The target is a DUF3850 domain-containing protein from Runella, and the binder is a nanobody, numbered sequentially along its chain.

Target sequence: MTHILKTEPLYFWAIWNRNKLFEARKDDRNFQVGDTLHLVEYSSVLQSYSKFYITAEISFKLEGERFGIKKGFCILSLKNLQNHEHTEREVSAIPQNRGIETL

Starting nanobody, the first reference: EVQLVESGGGLVQAGGSLRLSCAASGFTLSGSVTYWYRQAPGKEREWVAAITPGGSTNYADSVKGRFTISRDNSKNTVYLQMNSLKPEDTAVYYCNVHTLVGSDRLAAYWGQGTQVTVSS

The two are predicted to dock like this:
């Protein structure tokens, strides 16, 4: 299964540079280990996409309601990360599905 | 009060160099992602370069090897060193910053831009 996720610039570039290897998200898609993530750079403040995205595989899922994580949220560990560019047209076609993360 | 002020633009001959500055007040650039964008008349704004809080840098293919982004934390300023300038580099250059205010509030700011004109 492939999930397209908007990722704020600060967190996006942390993943791009491999300093951050996880995502904290509302579990509104029932994410599963082995699923593919397309992390697209999107600024919610500016309401704009860039041409950059990252592909990754979910390697571990920590479900919420434990360790201070709110019920209905999860933490997703990432592996097999690859950095990519879209054309501008491809970015504008990405379906809207955005979570705001505070990690 | 938050400000971003670009400077260092001007008129230069092809093959020349300029250094642009983006000076910030009201927040720190060391905790921010800072981008340079540019926009030529009648064209869409295009990304040029980025520098991360950790100091990692990334460039558009069109400027790779000619432009260098850097940050001086003591002056709270990001620079764009532009070498081997071409007429197609003519544009208004903008800095754009994404940061956290406090522990969890996202903020983003644009400068007003500085004009770079490269004559042939």
């Amino acid at each position: 299964m492939t999930h397209i996720l908007k990722t704020e610039p600060l967190y996006f570039w942390a993943i791009w540079n491999r300093n951050k290897l996880f995502e904290a998200r509302k579990d509104d898609r029932n994410f599963q280990v082995g699923d593919t993530l397309h992390l697209v750079e999107y600024s919610s403040v500016l309401q704009s996409y860039s041409k950059f995205y990252i592909t990754a595989e979910i390697s571990f899922k920590l479900e919420g309601e434990r360790f201070g994580i709110k019920k209905g949220f999860c933490i997703l560990s990432l592996k097999n990360l690859q950095n990519h560019e879209h054309t501008e047209r491809e970015v504008s076609a990405i379906p809207q599905n955005r979570g705001i993360e505070t990690l | 009060e938050v400000q971003l002020v670009e400077s260092g633009g001007g008129l230069v001959q092809a093959g020349g160099s300029l250094r642009l500055s983006c000076a910030a007040s009201g927040f720190t650039l060391s905790g921010s992602v800072t981008y340079w964008y540019r926009q030529a008349p009648g064209k869409e704004r295009e990304w040029v370069a980025a520098i991360t809080p950790g100091g990692s840098t990334n460039y558009a293919d069109s400027v790779k090897g000619r432009f260098t982004i850097s940050r001086d934390n003591s002056k709270n300023t990001v620079y764009l060193q532009m070498n081997s300038l071409k007429p197609e580099d003519t544009a208004v250059y903008y800095c754009n910053v994404h940061t956290l205010v406090g522990s969890d509030r996202l903020a983003a700011y644009w400068g007003q831009g500085t004009q770079v004109t490269v004559s042939s």

Every structure and binding effect described here is computed from structural models; none has been measured in the laboratory.

## N58K in CDR2

What happens when N58, a small polar residue in CDR2, becomes a long, positively charged lysine? The mutation is predicted to be neutral, and the reference stays as it is. In the reference, N58 sits against the target's W13 and hydrogen-bonds to its W16. K58 gives up that hydrogen bond but lies along W13, W16 and F52. The broader contact may roughly pay for the lost bond, since a lysine's long chain can rest against aromatic rings.

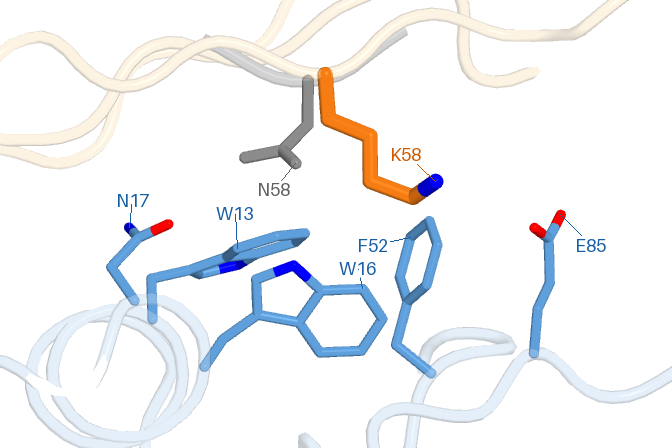
N58K, with the old side chain in gray, the new one in orange and the target's W13, W16, N17, F52 and E85 in blue. In every panel, a dashed line is a polar contact in that particular model; only those that persist from model to model count as bonds in the text.

## S56N, N96L and L100R together

Can one mutation in CDR2 and two in CDR3 improve the contact surface jointly? The calculation sees no real difference, so the reference is kept. N56 now rests on the target's N17, which S56 only grazes, and L96 reaches L46. R100 trades the leucine's contact with L10 for a hydrogen bond to Y11. Elsewhere, H98 shifts from L46 to S43, with a new hydrogen bond there, while W110 loses L46. Gains and losses may cancel, but the three mutations cannot be judged separately.

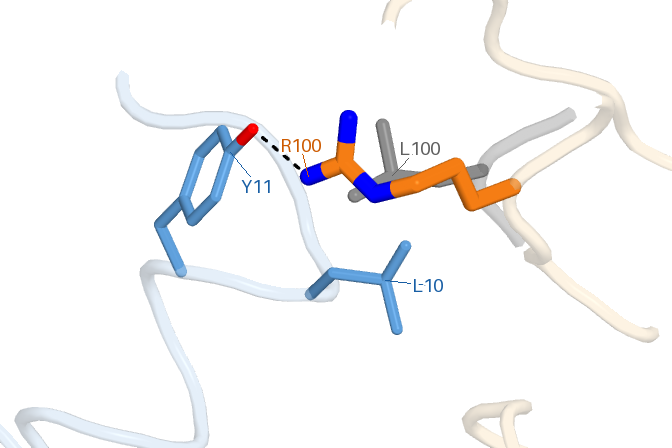
L100R beside the target's L10 and Y11.

## H98I in CDR3

Could isoleucine, greasy and branched, replace H98 in CDR3? This candidate is a far poorer predicted binder, and the reference is unchanged. H98 lies against the target's P9 and L46 in the reference. With I98, the model no longer settles on a placement it can trust, so there are no new contacts to read. One plausible reason is that the site needs a side chain with some polar character, which isoleucine lacks.

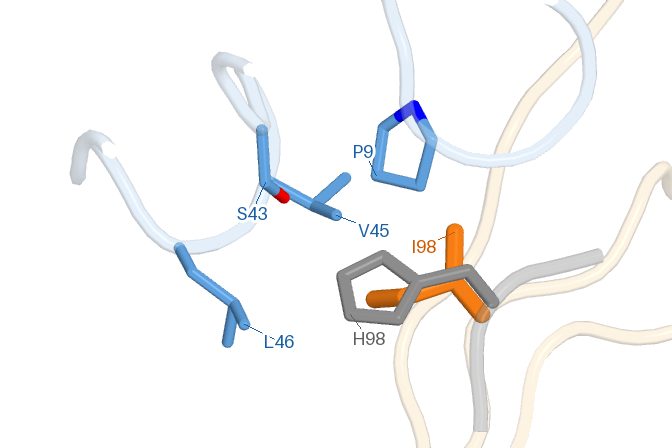
H98I, shown with the target's P9, S43, V45 and L46.

## G31T in CDR1

Does adding a small side chain at G31, in CDR1, change anything? The predicted effect is neutral, and the reference carries on. Both G31 and T31 come only marginally near the target's L10. The model also brings the binder's E44 near the target's E88, two negative charges that should repel mildly. A residue this far out at the rim probably has little to contribute through a side chain as short as threonine's.

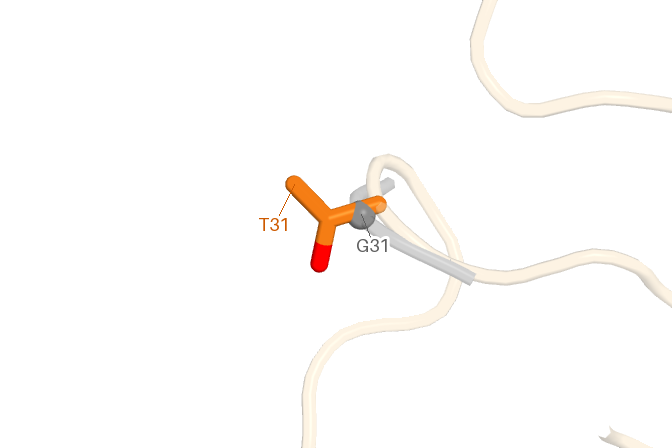
G31T, with no target residue close enough to be drawn.

## Y35F in CDR1

How much does one hydroxyl group matter? Y35F removes only that from a CDR1 tyrosine, yet the calculation strongly disfavors it, and the reference remains. Y35 packs against the target's P9 and W13 and hydrogen-bonds to W13 and E41. Phenylalanine keeps the ring but cannot make the hydroxyl's hydrogen bonds, and the model finds no dependable pose. The likeliest inference is that leaving E41, a charged residue, without its polar partner is costly.

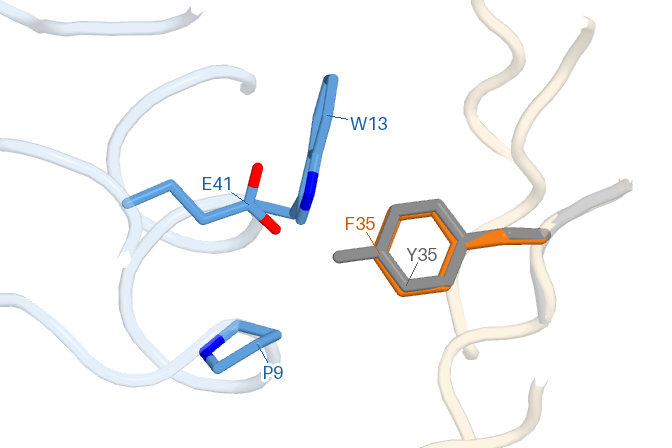
Y35F laid onto the earlier design's pose, near the target's P9, W13 and E41.

## Y35S, L100Y and L106F together

What if Y35 shrinks to serine while two CDR3 leucines, L100 and L106, become aromatic? A large predicted loss follows, and the reference holds. In the reference, Y35 contacts P9, W13 and E41 of the target, L100 covers L10, and L106 touches E8. The altered complex has no reliable placement, so its contacts cannot be compared. Serine is too short to replace tyrosine's ring, which may contribute, but the trio does not show which mutation does the harm.

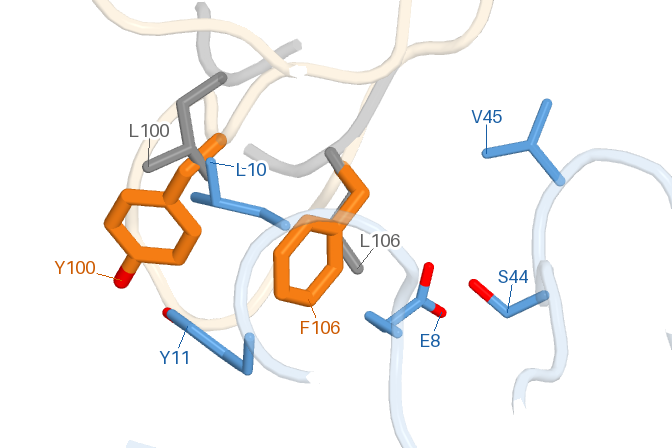
L106F and L100Y, with the target's E8, L10, Y11, S44 and V45.

## L106F in CDR3

Is L106F useful by itself? It is predicted to be neutral, so L106 stays in the reference. The leucine touches only the target's E8, whereas F106 reaches E8, Y11 and L103. More contact does not translate into a predicted gain here. Phenylalanine's larger, flat ring readily explains the wider reach, but the contacts do not say why the extra coverage counts for so little.

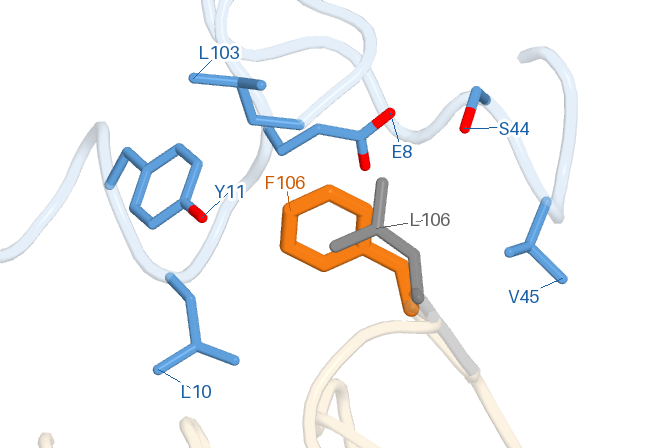
L106F near the target's E8, L10, Y11, S44, V45 and L103.

## A50L in CDR2

Can a larger hydrophobic residue at A50, in CDR2, find something to hold? Yes: A50L is a better predicted binder, and it becomes part of the new reference. A50 has no steady contact with the target, while L50 packs on W13. Around it, N58 lets go of W13, and H98 leaves L46 to pack on and hydrogen-bond with S43. A leucine against a large aromatic ring is a natural hydrophobic match, and that probably underlies the gain.

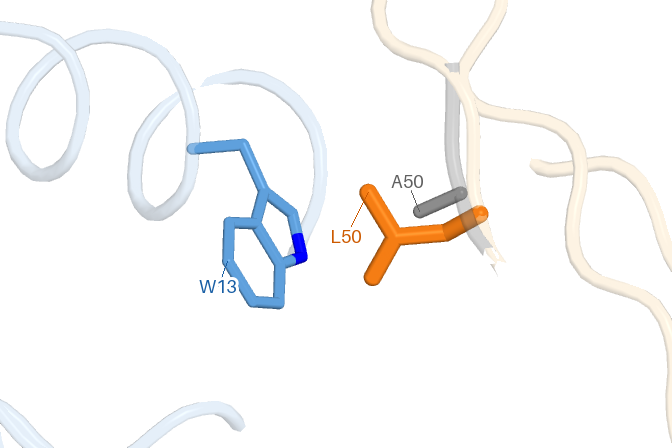
A50L beside the target's W13.

## V33I, S56G and L100Y together

With L50 in place, do a bulkier CDR1 residue, a bare glycine in CDR2 and a CDR3 tyrosine add anything? The calculation heavily disfavors the set, and the reference with L50 stands. On paper, several contacts look richer: I33 adds P9 to L10 and W13, Y100 keeps L10 and gains a hydrogen bond to Y11, and N58 returns to W13. Against that, W47 loses K51, T52 loses W13, and H98 no longer packs on S43. These changes do not clearly account for so large a drop, and the mutations cannot be separated.

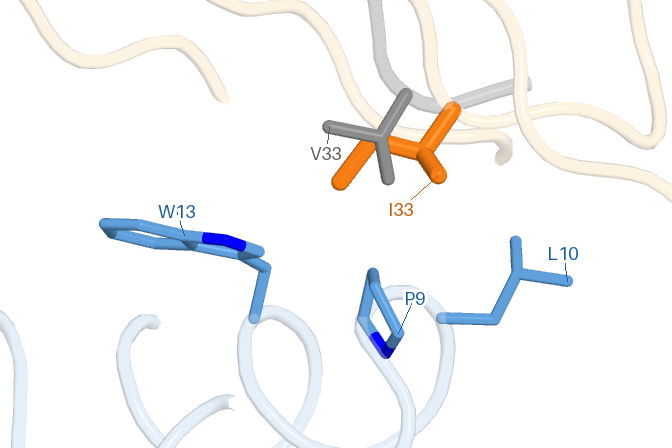
V33I among the target's P9, L10 and W13.

## G31R, S56Y and L106F together

What does the L50 reference do with an arginine in CDR1, a tyrosine in CDR2 and a phenylalanine in CDR3? The combination is favored by the calculation, and all three mutations are carried forward. S56 barely reaches the target's N17, but Y56 packs on W13, W16 and N17 and hydrogen-bonds to W16. F106 adds Y11 to the existing contact with E8, R31 stays at the edge of L10, and H98 stops packing on S43. Y56 makes the most new contact, and an aromatic ring with a polar end suits tryptophans, but the credit belongs to the group.

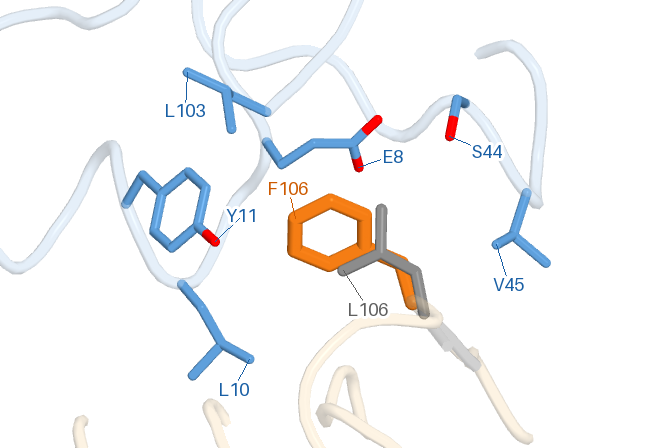
L106F, with the target's E8, L10, Y11, S44, V45 and L103.

## R31Y, F106K and A108Y together

Can the new reference accept R31Y in CDR1 with F106K and A108Y in CDR3? It is a far poorer predicted binder this way, and the reference is retained. F106 had covered the target's E8 and Y11, and the small A108 had fitted against V45 and L46. No believable pose emerges for the altered complex. Lysine lacks phenylalanine's ring and tyrosine is much larger than alanine, so either could disturb this area, but their effects are not isolated.

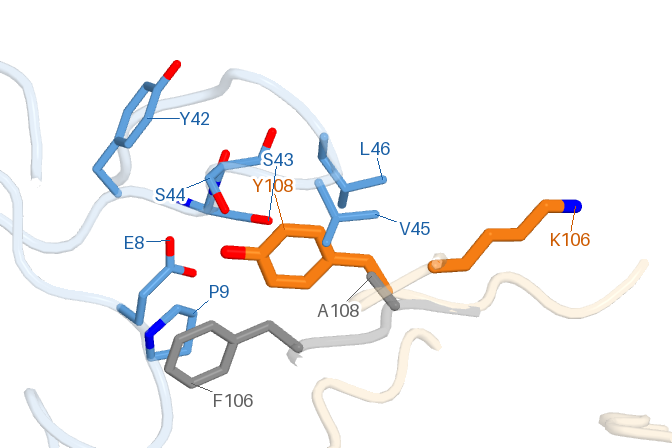
F106K and A108Y laid onto the earlier design's pose, near the target's E8, P9, Y42, S43, S44, V45 and L46.

## V101T in CDR3

Does swapping V101 for the similarly sized but more polar threonine matter? The prediction shows essentially no change, and V101 remains in the reference. Neither residue makes a steady contact with the target. A modest swap at a position that does not touch the partner would be expected to pass almost unnoticed.

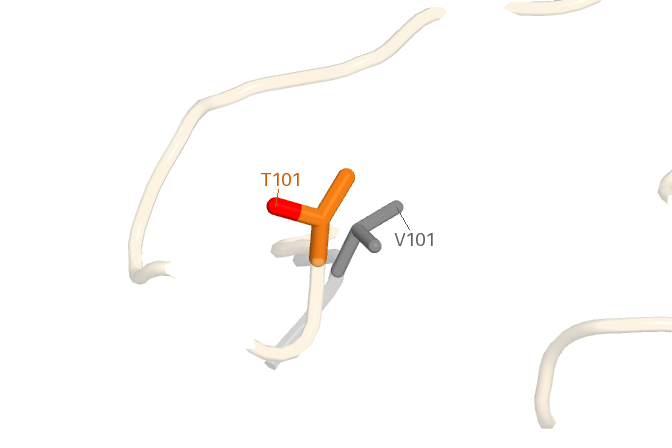
V101T, with no target residue close enough to be drawn.

## S32R, Y56L and H98Y together

What follows if CDR1 gains an arginine at S32, CDR2 trades Y56 for leucine, and CDR3 trades H98 for tyrosine? A large predicted loss, so nothing is adopted. S32 only skirts the target's L10, but Y56 holds W13, W16 and N17, with a hydrogen bond to W16, and H98 packs on P9. The model cannot place the new complex with confidence. Leucine has no way to replace tyrosine's hydrogen bond, which may be one factor among the three.

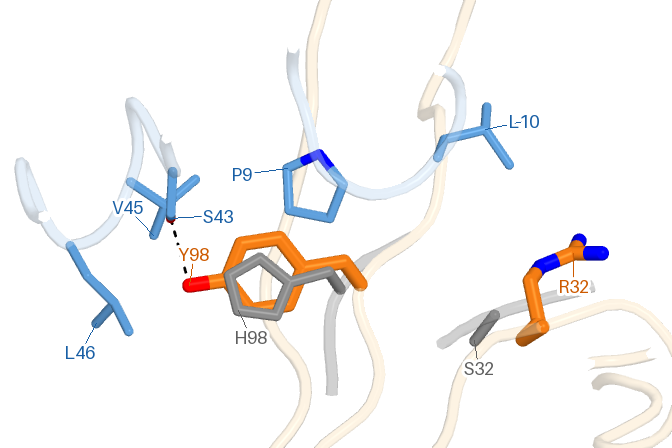
H98Y and S32R, with the target's P9, L10, S43, V45 and L46.

## H98Q in CDR3

Can glutamine, polar but without a ring, stand in for H98? It can, as far as the calculation tells: the mutation is predicted to be neutral, and the reference keeps its histidine. Q98 still packs on the target's P9 and adds a hydrogen bond to S43. Glutamine's polar end makes that bond possible, and the result fits the idea that position 98 tolerates a polar side chain better than a purely greasy one.

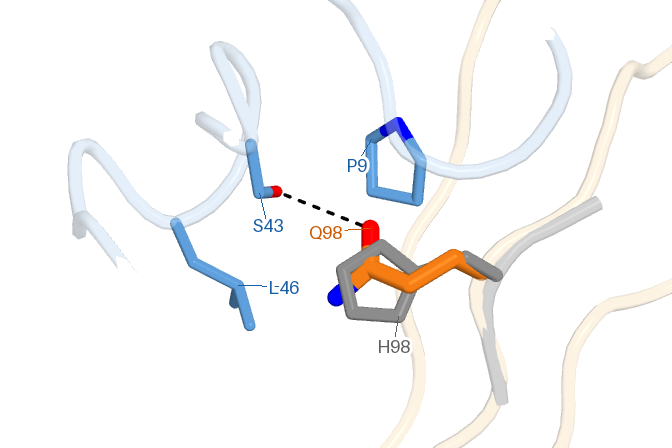
H98Q beside the target's P9, S43 and L46.

## R31I, Y35H and A107I together

Could histidine do the work of Y35 while R31 and A107 both become isoleucine? The set is predicted to be strongly deleterious, and the reference is untouched. Positions 31 and 107 stay at the margins, near the target's L10 and V45, before and after. The visible change is at 35: Y35 hydrogen-bonds to W13 and E41, whereas H35 only packs on W13. Losing those polar links is the most likely reason, though the other two mutations are not excluded.

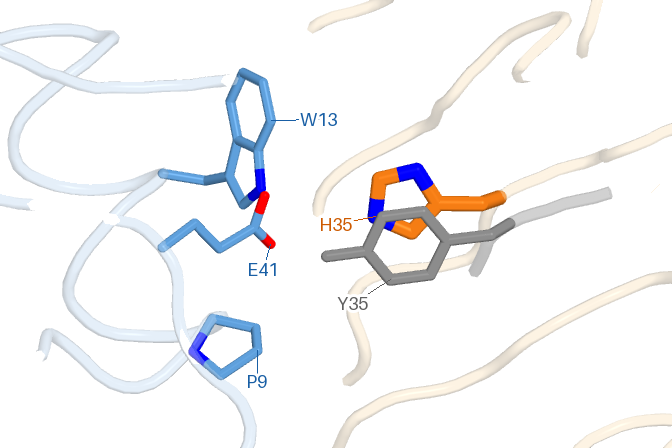
Y35H, with the target's P9, W13 and E41.

## P53K, Y56Q and F106Y together

What if P53 becomes lysine, Y56 becomes glutamine and F106 gains a hydroxyl as tyrosine? The calculation disfavors this candidate by a wide margin, and the reference stays put. P53 lies just at the edge of the target's L10, while Y56 covers W13, W16 and N17, and F106 covers E8 and Y11. The new complex lacks a credible pose. Glutamine has no aromatic ring to lay against the tryptophans, a possible contributor, but blame cannot be divided.

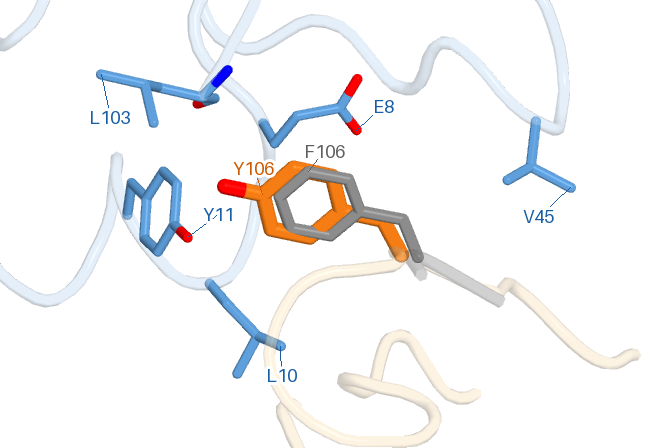
F106Y laid onto the earlier design's pose, near the target's E8, L10, Y11, V45 and L103.

## Y35F, F106L and A107S together

Does Y35F fare differently in this reference, alongside F106L and A107S? It is still a poorer predicted binder, by a plain margin, and the reference is kept. F35 packs on the target's W13 but loses the hydrogen bonds to W13 and E41. L106 retains E8 and drops Y11, S107 stays marginal to V45, and T52 loses W13. The missing hydroxyl at 35 is again a reasonable suspect, with smaller losses around it.

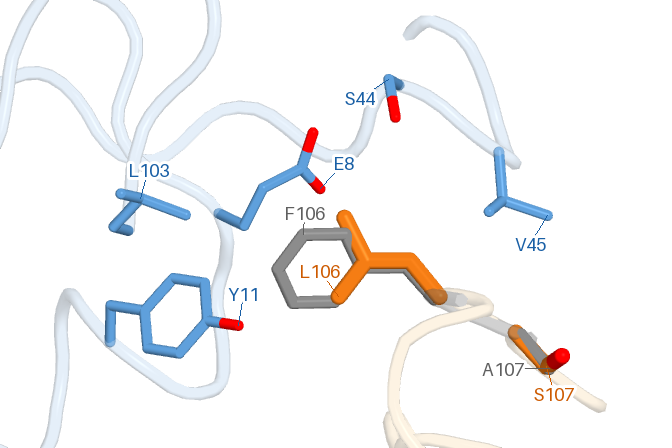
F106L and A107S, with the target's E8, Y11, S44, V45 and L103.

## N96Y in CDR3

Can a large tyrosine at N96 turn a glancing contact into a firm one? It does so in the model, yet the result is a predicted loss, and N96 remains. Y96 packs on the target's L46 and hydrogen-bonds to S43; H98 gains a hydrogen bond to E8, and F106 reaches L10. In exchange, L100 lets go of L10 and A108 of L46. The bulky ring may displace neighbors that already fit well.

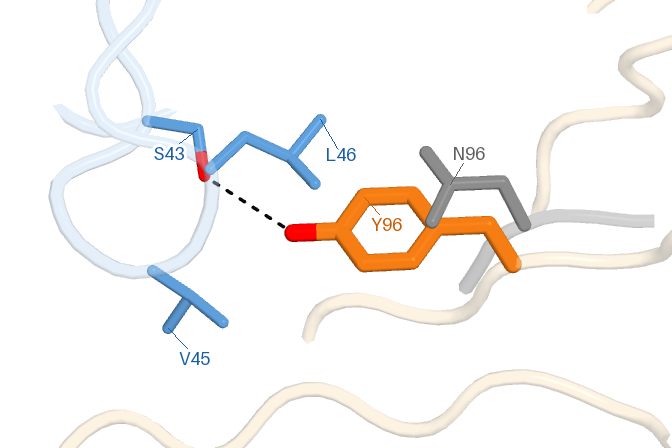
N96Y near the target's S43, V45 and L46.

## What this target wants from a binder

The overall best design is the reference carrying G31R, A50L, S56Y and L106F. It has a large predicted gain over the starting nanobody, with moderate confidence in its modelled interface.

Final nanobody: EVQLVESGGGLVQAGGSLRLSCAASGFTLSRSVTYWYRQAPGKEREWVALITPGGYTNYADSVKGRFTISRDNSKNTVYLQMNSLKPEDTAVYYCNVHTLVGSDRFAAYWGQGTQVTVSS

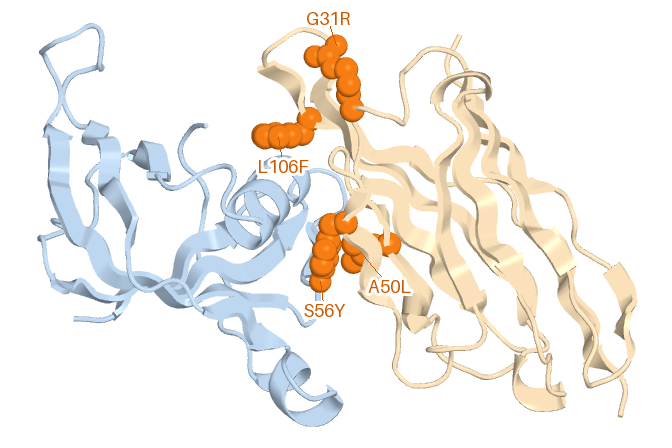
The whole final complex, with the target in pale blue, the binder in pale orange and the side chains that differ from the start as orange spheres.

The predictions favor a binder that surrounds the target's W13 with hydrophobic and aromatic side chains while satisfying the polar groups nearby. Position 50 gives the cleanest lesson: leucine packs on W13 where alanine does not, and that mutation is favored alone. At 56, tyrosine spans W13, W16 and N17 in the best design. Candidates with glycine, leucine or glutamine there do badly, but always alongside other mutations, so the preference for tyrosine is likely, not proven.

Position 35 calls for tyrosine, which joins a ring to hydrogen bonds with W13 and E41. Phenylalanine alone is strongly disfavored, and every combination that replaces this tyrosine also loses.

In CDR3, position 98 appears to want a polar side chain that can rest on P9: histidine and glutamine rank alike, while isoleucine is strongly disfavored. Position 106 accepts leucine or phenylalanine beside E8. Lysine and tyrosine there appear only in losing combinations. A hydrophobic L100 suits L10, and a small A108 suits V45 and L46, though neither preference has been isolated. V33 against L10 and W13, T52 against W13, W47 against K51 and F52, and W110 against L46 complete the modelled surface; the last three are never varied.

The predictions advise against stripping polar groups from 35 or 98, and against a bulky ring at 96. They also warn against counting contacts as success: L106F and N96Y both gain contacts, yet one is neutral and the other loses. Positions 58 and 101 tolerate the single changes tried, so they offer room to vary but no predicted gain so far.